# Designing a nanobody against a CdiI immunity protein

The target is a CdiI immunity protein domain-containing protein from Gammaproteobacteria: MFIDPGTQQPYIPTPSYFLGCFDIYDREETLGEELEKFNPNDPSDREELILKYCLVRNRTYRHRFLLYKCLEKALEDKNYDFQSLFKYDPEAYSSFPCGWDEMENTRAFFEDIYRLATIEWKEDLQKASLEDPASW

Our starting nanobody, numbered sequentially along its chain, is: QWQLVESGGGLVQAGGSLRLSCTASGFTVRNHNVGWYRQTAGNEREWVAFISLADLIYYADSVKGRFTISRDNAKNTVYLQMNSLKPEDTAVYYCATLEGYRRGGPGYWGQGTPVTVSS

Here is the predicted structure of the unmutated complex.
């Protein structure tokens, strides 16, 4: 069984799992100041954010595949609420850079993640696609 | 308003079978990760089975080979087929969506359906 080591439960990602790299909680003076330089509404800045921070996180090819497939499925649903993934939740110990909860088109941000992951993770996704996730 | 309703619980003798249903309203179950949990008195809820929005299925070791989770998108319903039931399967069974952020847990819960397995 493919287990999330932090929870002892199966690894069942949501599209929000792509956003962990942008969590500035307790990192406002470091990561927060660094991310402040980017405008997530600008397509060039989105691409740089995604390539520099999001897709390079250390993940196994199997974790990448499961995360990629959950995003693929969410994007197929026109009614999936990507904006809610940036909303501040006082019950969570996480936060995003100022203004990201008011991003103009969060679906486009996730479309860019999907497009770039298709390219950047190509070898890993191909390797995983030859396997049966149920055996993991 | 998003709602999950469990049904199909009851009293059954050891070795018997039950099928639990979890019907969603206000949202489309196919687009969410959905799981079954169970709880005995005085204990925490424990996960039993999950079905992901990408159609991956997981079972807890204690039920593997005996329980089957499935989804009927036309009825907006997730099922838990429970076979070869044991007295230790006695619990209140809940379905839940698995919502949220990378570290999120269950988002919406049903009210639960009690299952009693007599020896």
């Amino acid at each position: 069984m493919f287990i999330d080591p932090g929870t002892q439960q199966p690894y069942i990602p949501t599209p929000s799992y792509f956003l962990g790299c942008f969590d500035i909680y307790d990192r406002e003076e470091t990561l927060g100041e660094e991310l402040e330089k980017f405008n997530p509404n600008d397509p060039s800045d989105r691409e740089e954010l995604i390539l520099k921070y999001c897709l390079v996180r250390n993940r196994t090819y199997r974790h990448r595949f499961l995360l990629y497939k959950c995003l693929e499925k969410a994007l197929e649903d026109k009614n999936y609420d990507f904006q809610s993934l940036f909303k501040y939740d006082p019950e969570a110990y996480s936060s995003f850079p100022c203004g990201w909860d008011e991003m103009e088109n969060t679906r486009a941000f996730f479309e860019d993640i999907y497009r770039l992951a298709t390219i950047e993770w190509k070898e890993d996704l191909q390797k995983a696609s030859l396997e049966d996730p149920a055996s993991w | 308003q998003w709602q999950l309703v469990e049904s199909g619980g009851g009293l059954v003798q050891a070795g018997g079978s039950l099928r639990l249903s979890c019907t969603a309203s206000g949202f489309t179950v196919r687009n969410h990760n959905v799981g079954w949990y169970r709880q005995t008195a005085g204990n925490e809820r424990e996960w039993v089975a999950f079905i992901s929005l990408a159609d991956l299925i997981y079972y807890a070791d204690s039920v593997k080979g005996r329980f089957t989770i499935s989804r009927d998108n036309a009825k907006n319903t997730v099922y838990l087929q429970m076979n070869s039931l044991k007295p230790e399967d006695t619990a209140v069974y809940y379905c839940a969506t698995l919502e949220g952020y990378r570290r999120g847990g269950p988002g919406y819960w049903g009210q639960g359906t009690p299952v009693t397995v007599s020896s």

Every structure and binding effect here is computed rather than measured.

1. We begin in the nanobody's CDR3 with asparagine in place of Gly104, and get a large predicted gain. Glycine has no stable partner, and asparagine only grazes the target's Glu91, so contacts explain little. Perhaps a less flexible residue steadies the loop. This variant becomes the current lead.

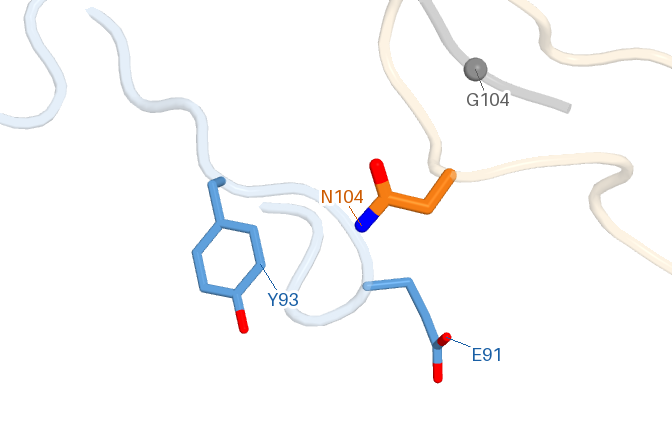
Asparagine in place of Gly104 near target Glu91 and Tyr93, with the old residue gray, the new orange and the target blue. These views use one predicted model apiece and draw its polar contacts as dashes; a bond that most other predictions lack is treated as absent in the text.

2. Next door, proline in place of Arg103 brings a large predicted loss. Arginine forms a salt bridge with target Asp89, and the variant cannot be placed reliably on the target. Proline removes the charge and restricts the backbone, and either could matter in this lead.

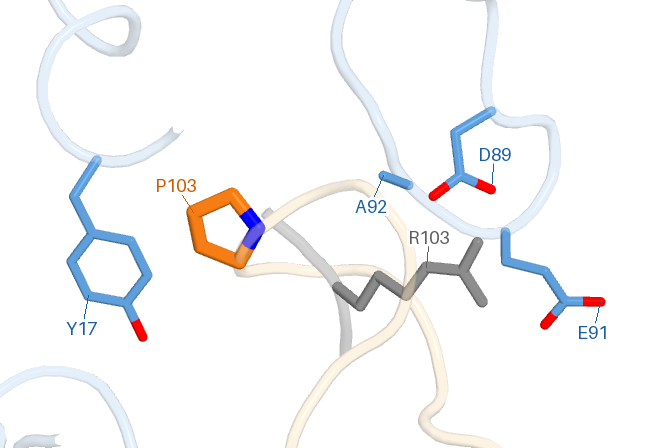
Proline in place of Arg103, overlaid on the earlier pose near target Asp89.

3. Now put prolines in place of Thr28 and Asn33 in CDR1 and Arg103 in CDR3: the result is a predicted loss. Pro33 lies against target Ile12 and Thr14 but cannot reproduce asparagine's hydrogen bonds to the target backbone at Ile12 and Pro13. The salt bridge goes and the nanobody shifts, while position 28 stays out of contact.

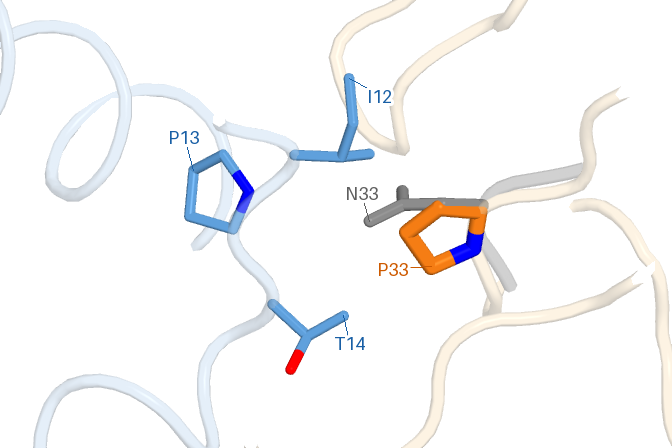
Proline in place of Asn33, beside target Ile12, Pro13 and Thr14.

4. Glutamine in place of Arg30, tyrosine in place of Ser52 and leucine in place of Gly100, one in each CDR, give a large predicted loss. The original residues only brush the target, and no dependable complex emerges. Extra bulk near target Ile12 or Tyr17 may be hard to accommodate.

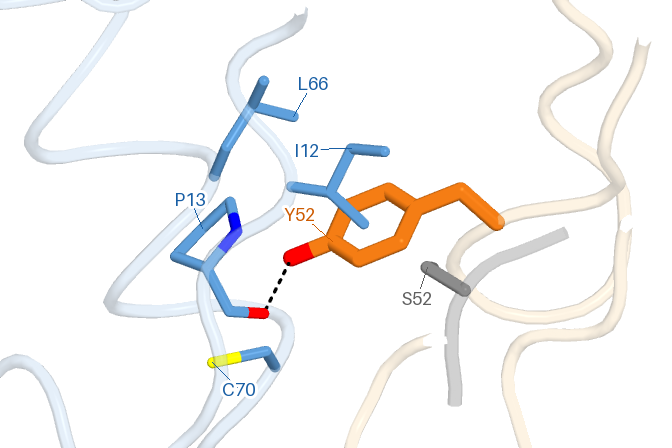
Tyrosine in place of Ser52, among target Ile12, Pro13, Leu66 and Cys70.

5. Tyrosine in place of Ser52 returns, with aspartate in place of Glu99 and proline in place of Gly100. Again the predicted loss is large and the pose uncertain. The shared tyrosine is a suspect, but both variants also remove Gly100, so we cannot separate the two.

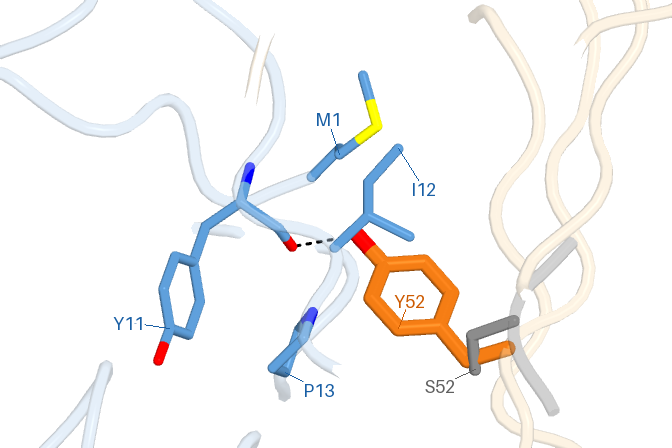
Tyrosine in place of Ser52, near target Tyr11, Ile12 and Pro13.

6. With glutamine in place of Asn33, proline in place of Ser52, aspartate in place of Leu53 and lysine in place of Arg103, we see a large predicted loss. There is no trustworthy structure to inspect. In the current lead, CDR2's Leu53 rests against target Cys70 and Lys73, packing that a short, charged aspartate probably cannot supply.

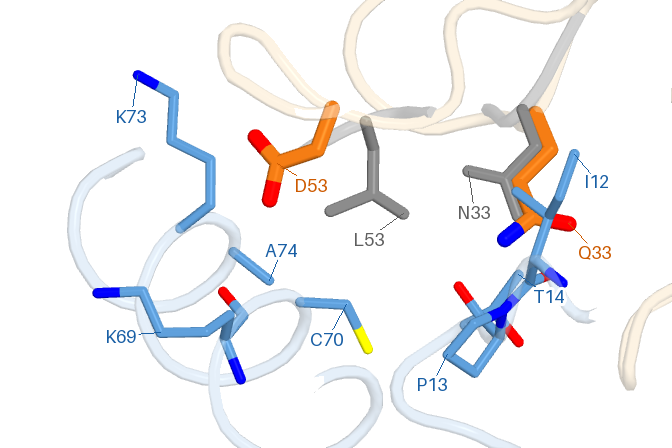
Glutamine in place of Asn33 and aspartate in place of Leu53, overlaid near target Ile12, Cys70 and Lys73.

7. Take tyrosine in place of His32, glycines in place of Asp55 and Asn104, and aspartate in place of Gly107. A large predicted loss follows, with no convincing pose. The replaced residues touch the target lightly at most, though undoing our first mutation plausibly contributes.

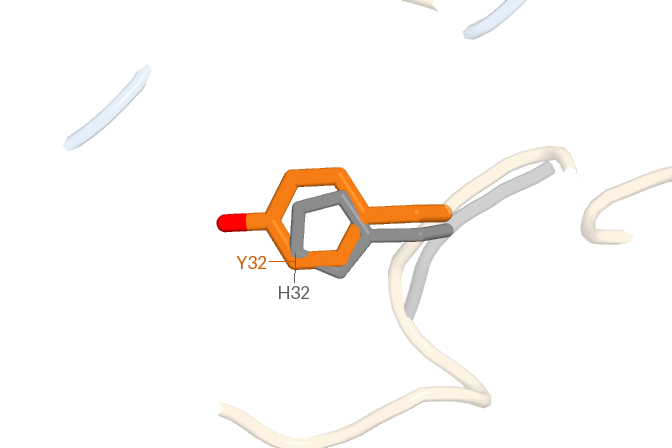
Tyrosine in place of His32, overlaid on the earlier pose, with no target residue close enough to draw.

8. Valines in place of Asn33 and Glu99, with phenylalanine in place of Tyr101, produce a large predicted loss. Phe101 leaves target Tyr17 for a broad patch including Leu19 and Phe96. But Val33 lacks asparagine's hydrogen bonds, and CDR2 loses its hold on target Leu66, Cys70 and Lys73. The new packing apparently cannot compensate.

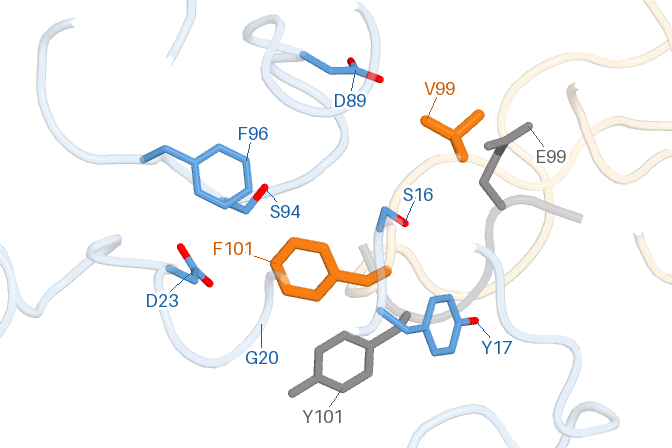
Phenylalanine in place of Tyr101 and valine in place of Glu99, with target Ser16, Asp89 and Phe96.

9. Serine in place of Asn31, tyrosine in place of His32 and valine in place of Ala54 yield a predicted gain. In CDR1, Ser31 keeps the contact with target Tyr80 and adds a hydrogen bond to Asp77, while Tyr32 reaches Tyr80, which histidine did not. In CDR2, the larger valine extends from target Cys70 to Lys69. Any of these could help, and all three enter the current lead.

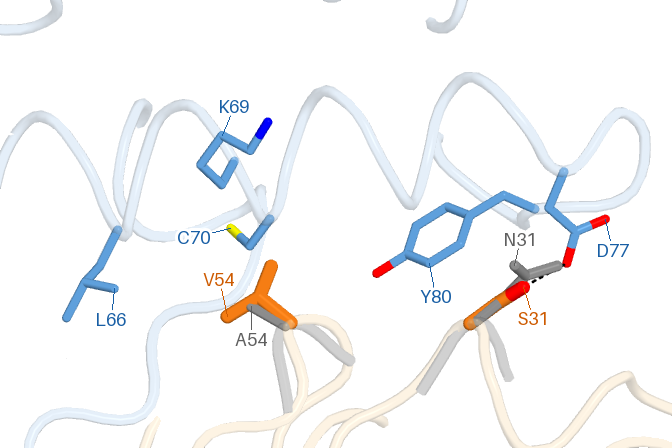
Serine in place of Asn31 and valine in place of Ala54, with target Lys69, Cys70, Asp77 and Tyr80.

10. Phenylalanines in place of Leu56 and Glu99, plus asparagines in place of Tyr101 and Arg102, come out as a large predicted loss. In CDR2, Phe56 keeps leucine's contacts with target Leu66 and Pro133 and adds Trp136. In CDR3, Phe99 meets target Ser84 while the asparagines hardly engage. These contacts do not explain the result.

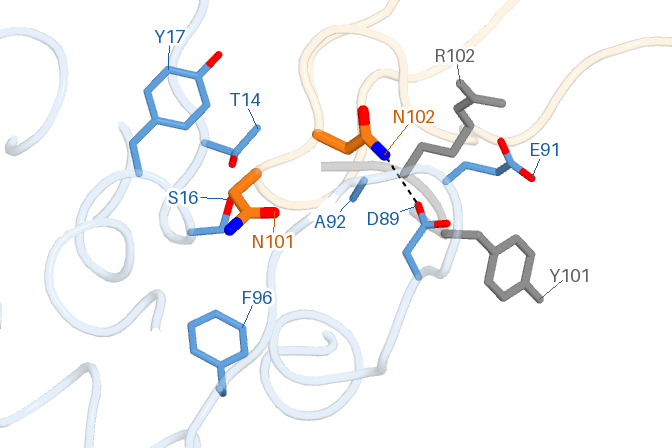
Asparagines in place of Tyr101 and Arg102, near target Ser16, Tyr17 and Asp89.

11. Isoleucine in place of Leu53, phenylalanine in place of Tyr58 and proline in place of Arg103 leave predicted binding essentially unchanged. Ile53 adds target Ala74, while Phe58 gives up a hydrogen bond to the backbone of target Tyr11. Why is proline tolerated now? Possibly because Arg103 no longer forms its salt bridge in the current lead, which we keep.

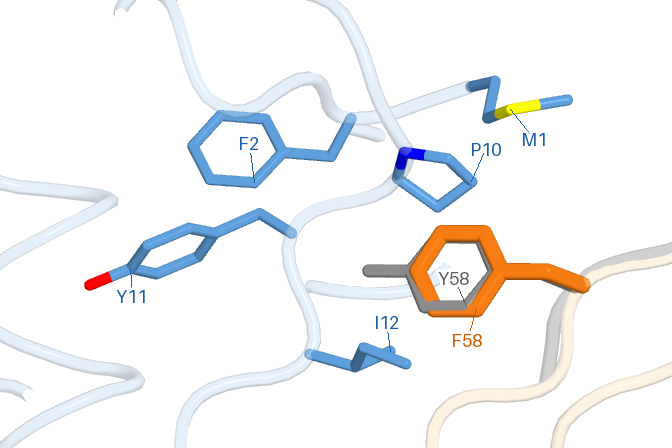
Phenylalanine in place of Tyr58, beside target Pro10, Tyr11 and Ile12.

12. For asparagine in place of Tyr32, phenylalanine in place of Leu56, valine in place of Tyr58 and tryptophan in place of Leu98, the predicted loss is large. The nanobody moves, position 32 leaves target Tyr80, and positions 58 and 98 leave target Ile12. Valine seems too small to cover the surface that tyrosine's ring did.

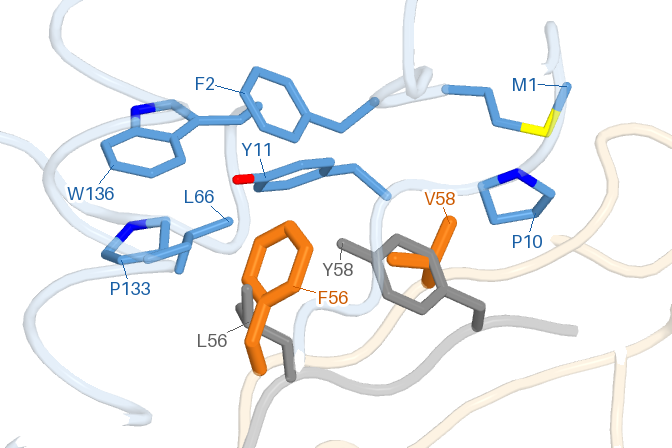
Phenylalanine in place of Leu56 and valine in place of Tyr58, with target Phe2, Pro10 and Leu66.

13. Asparagine in place of Ser31, alanine in place of Val54, glycine in place of Asp55 and threonine in place of Ile57 cause a large predicted loss. The model finds no reliable arrangement. Two mutations reverse changes from variant 9, which may weaken the hold on target Asp77 and Lys69.

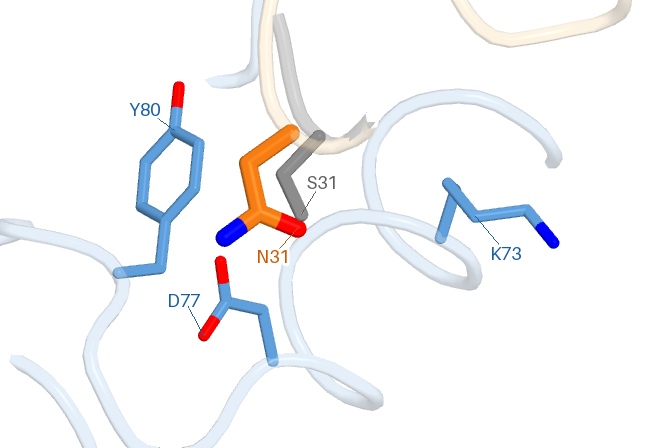
Asparagine in place of Ser31, overlaid near target Lys73, Asp77 and Tyr80.

14. Next come glutamate in place of Tyr32, proline in place of Asn33, phenylalanine in place of Leu53 and tyrosine in place of Arg102, for a large predicted loss. In a shifted pose, Phe53 packs more widely and Arg30 pairs with target Asp77. Yet CDR1 loses its hydrogen bonds to target Pro13 and Asp77 and its ring against Tyr80, which may outweigh those additions.

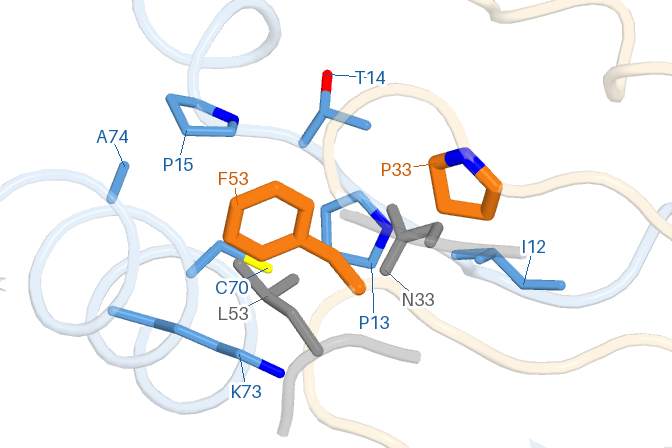
Phenylalanine in place of Leu53 and proline in place of Asn33, with target Ile12, Pro13, Cys70 and Lys73.

15. Threonine in place of Ser31, phenylalanines in place of Tyr32 and Tyr58, and tyrosine in place of Leu98 add up to a large predicted loss. Thr31 still bonds to target Asp77, and Tyr98 still meets target Ile12. However, positions 31 and 32 both stop packing against target Tyr80, a possible cause.

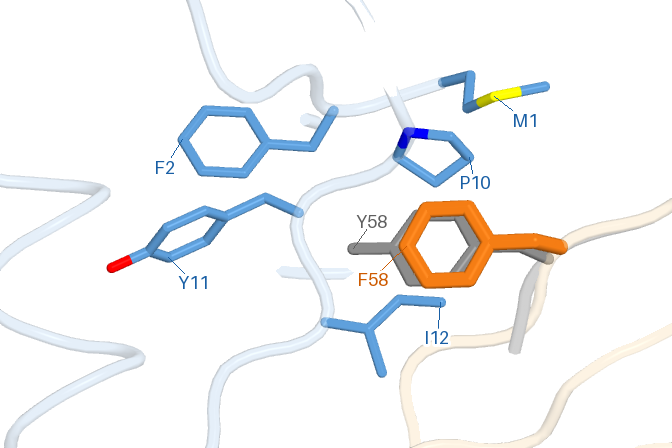
Phenylalanine in place of Tyr58, near target Met1, Pro10 and Ile12.

16. Phenylalanine in place of Tyr58, alone, makes no appreciable predicted difference. This CDR2 ring still covers target Met1, Pro10 and Ile12, so the hydroxyl's bond to the Tyr11 backbone appears dispensable. The current lead stays.

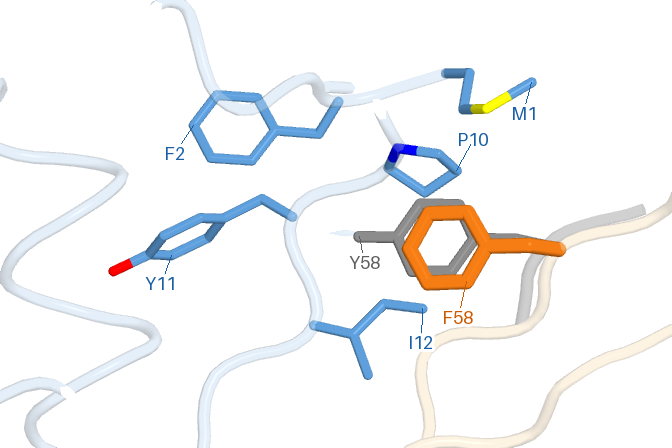
Phenylalanine in place of Tyr58, with target Met1, Pro10 and Tyr11.

17. Arginine in place of Ser31, valine in place of Leu56, leucine in place of Glu99 and lysine in place of Tyr101 lead to a large predicted loss. The pose is too uncertain to read. Arginine may crowd serine's spot beside target Asp77, and valine may fall short of target Leu66 and Pro133.

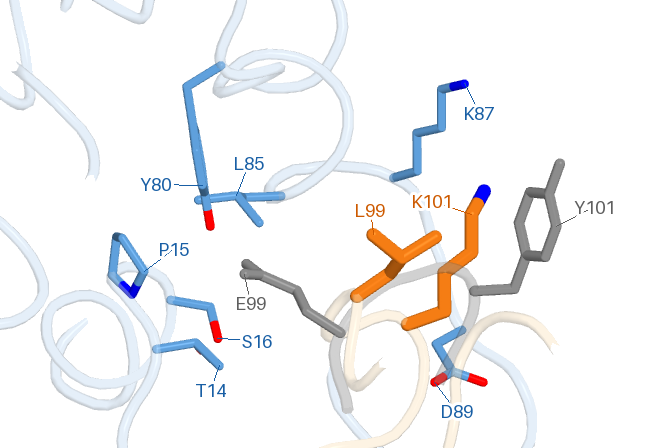
Lysine in place of Tyr101 and leucine in place of Glu99, overlaid near target Thr14, Ser16 and Asp89.

18. With isoleucines in place of Leu53 and Leu98, phenylalanine in place of Tyr58 and glycine in place of Glu99, we get a predicted gain. Ile53 again reaches target Ala74, while Ile98 and Gly99 only skim the surface. The nanobody's Tyr37 and Phe50 now engage target Gln9, although Trp47 leaves target Met1 and Leu56 leaves target Leu66. Since Ile53 and Phe58 appeared in a neutral variant, the CDR3 mutations may help the nanobody settle, but neither is tested alone. All four carry forward.

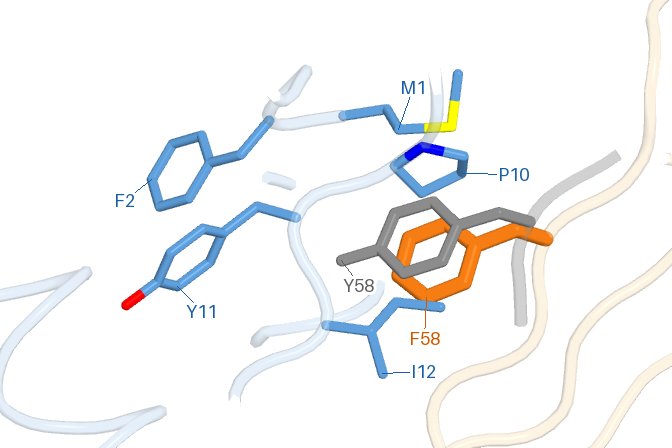
Phenylalanine in place of Tyr58, alongside target Met1, Pro10 and Ile12.

Variant 18 is the best overall, with a confidently modelled interface and a large predicted gain over the start: QWQLVESGGGLVQAGGSLRLSCTASGFTVRSYNVGWYRQTAGNEREWVAFISIVDLIFYADSVKGRFTISRDNAKNTVYLQMNSLKPEDTAVYYCATIGGYRRNGPGYWGQGTPVTVSS

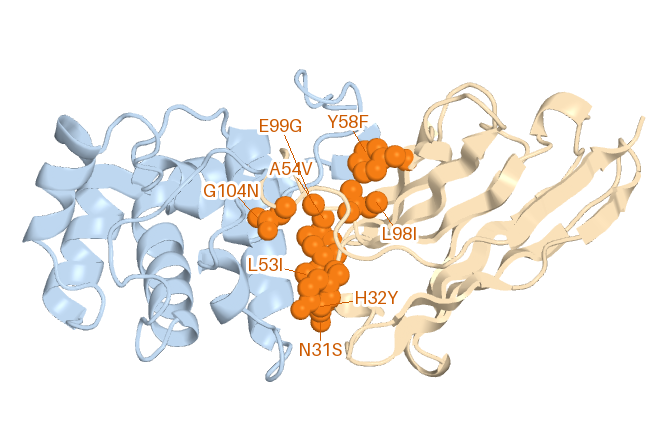
The final complex, with the target pale blue, the nanobody pale orange and side chains that differ from the start as orange spheres.

So what does this target want? Along its N-terminal loop, from Gln9 to Pro13, the predictions favor aromatic packing from the nanobody's Trp47, Phe50 and either phenylalanine or tyrosine at 58, with hydrogen bonds from Asn33 and Tyr37. Against the target's helix around Cys70, they favor medium-sized aliphatic side chains at 53 and 54, with Leu56 reaching target Pro133. Beside target Asp77 and Tyr80, they favor a small hydrogen-bonding residue at 31 and tyrosine at 32. In CDR3, they prefer asparagine to glycine at 104, despite its slight contact.

The predictions disfavor variants that replace Asn33, put tyrosine at 52 or charge at 53, or remove the ring at 58, though each of these comes with other mutations. They also caution against trading established CDR1 and CDR2 contacts for broader packing elsewhere.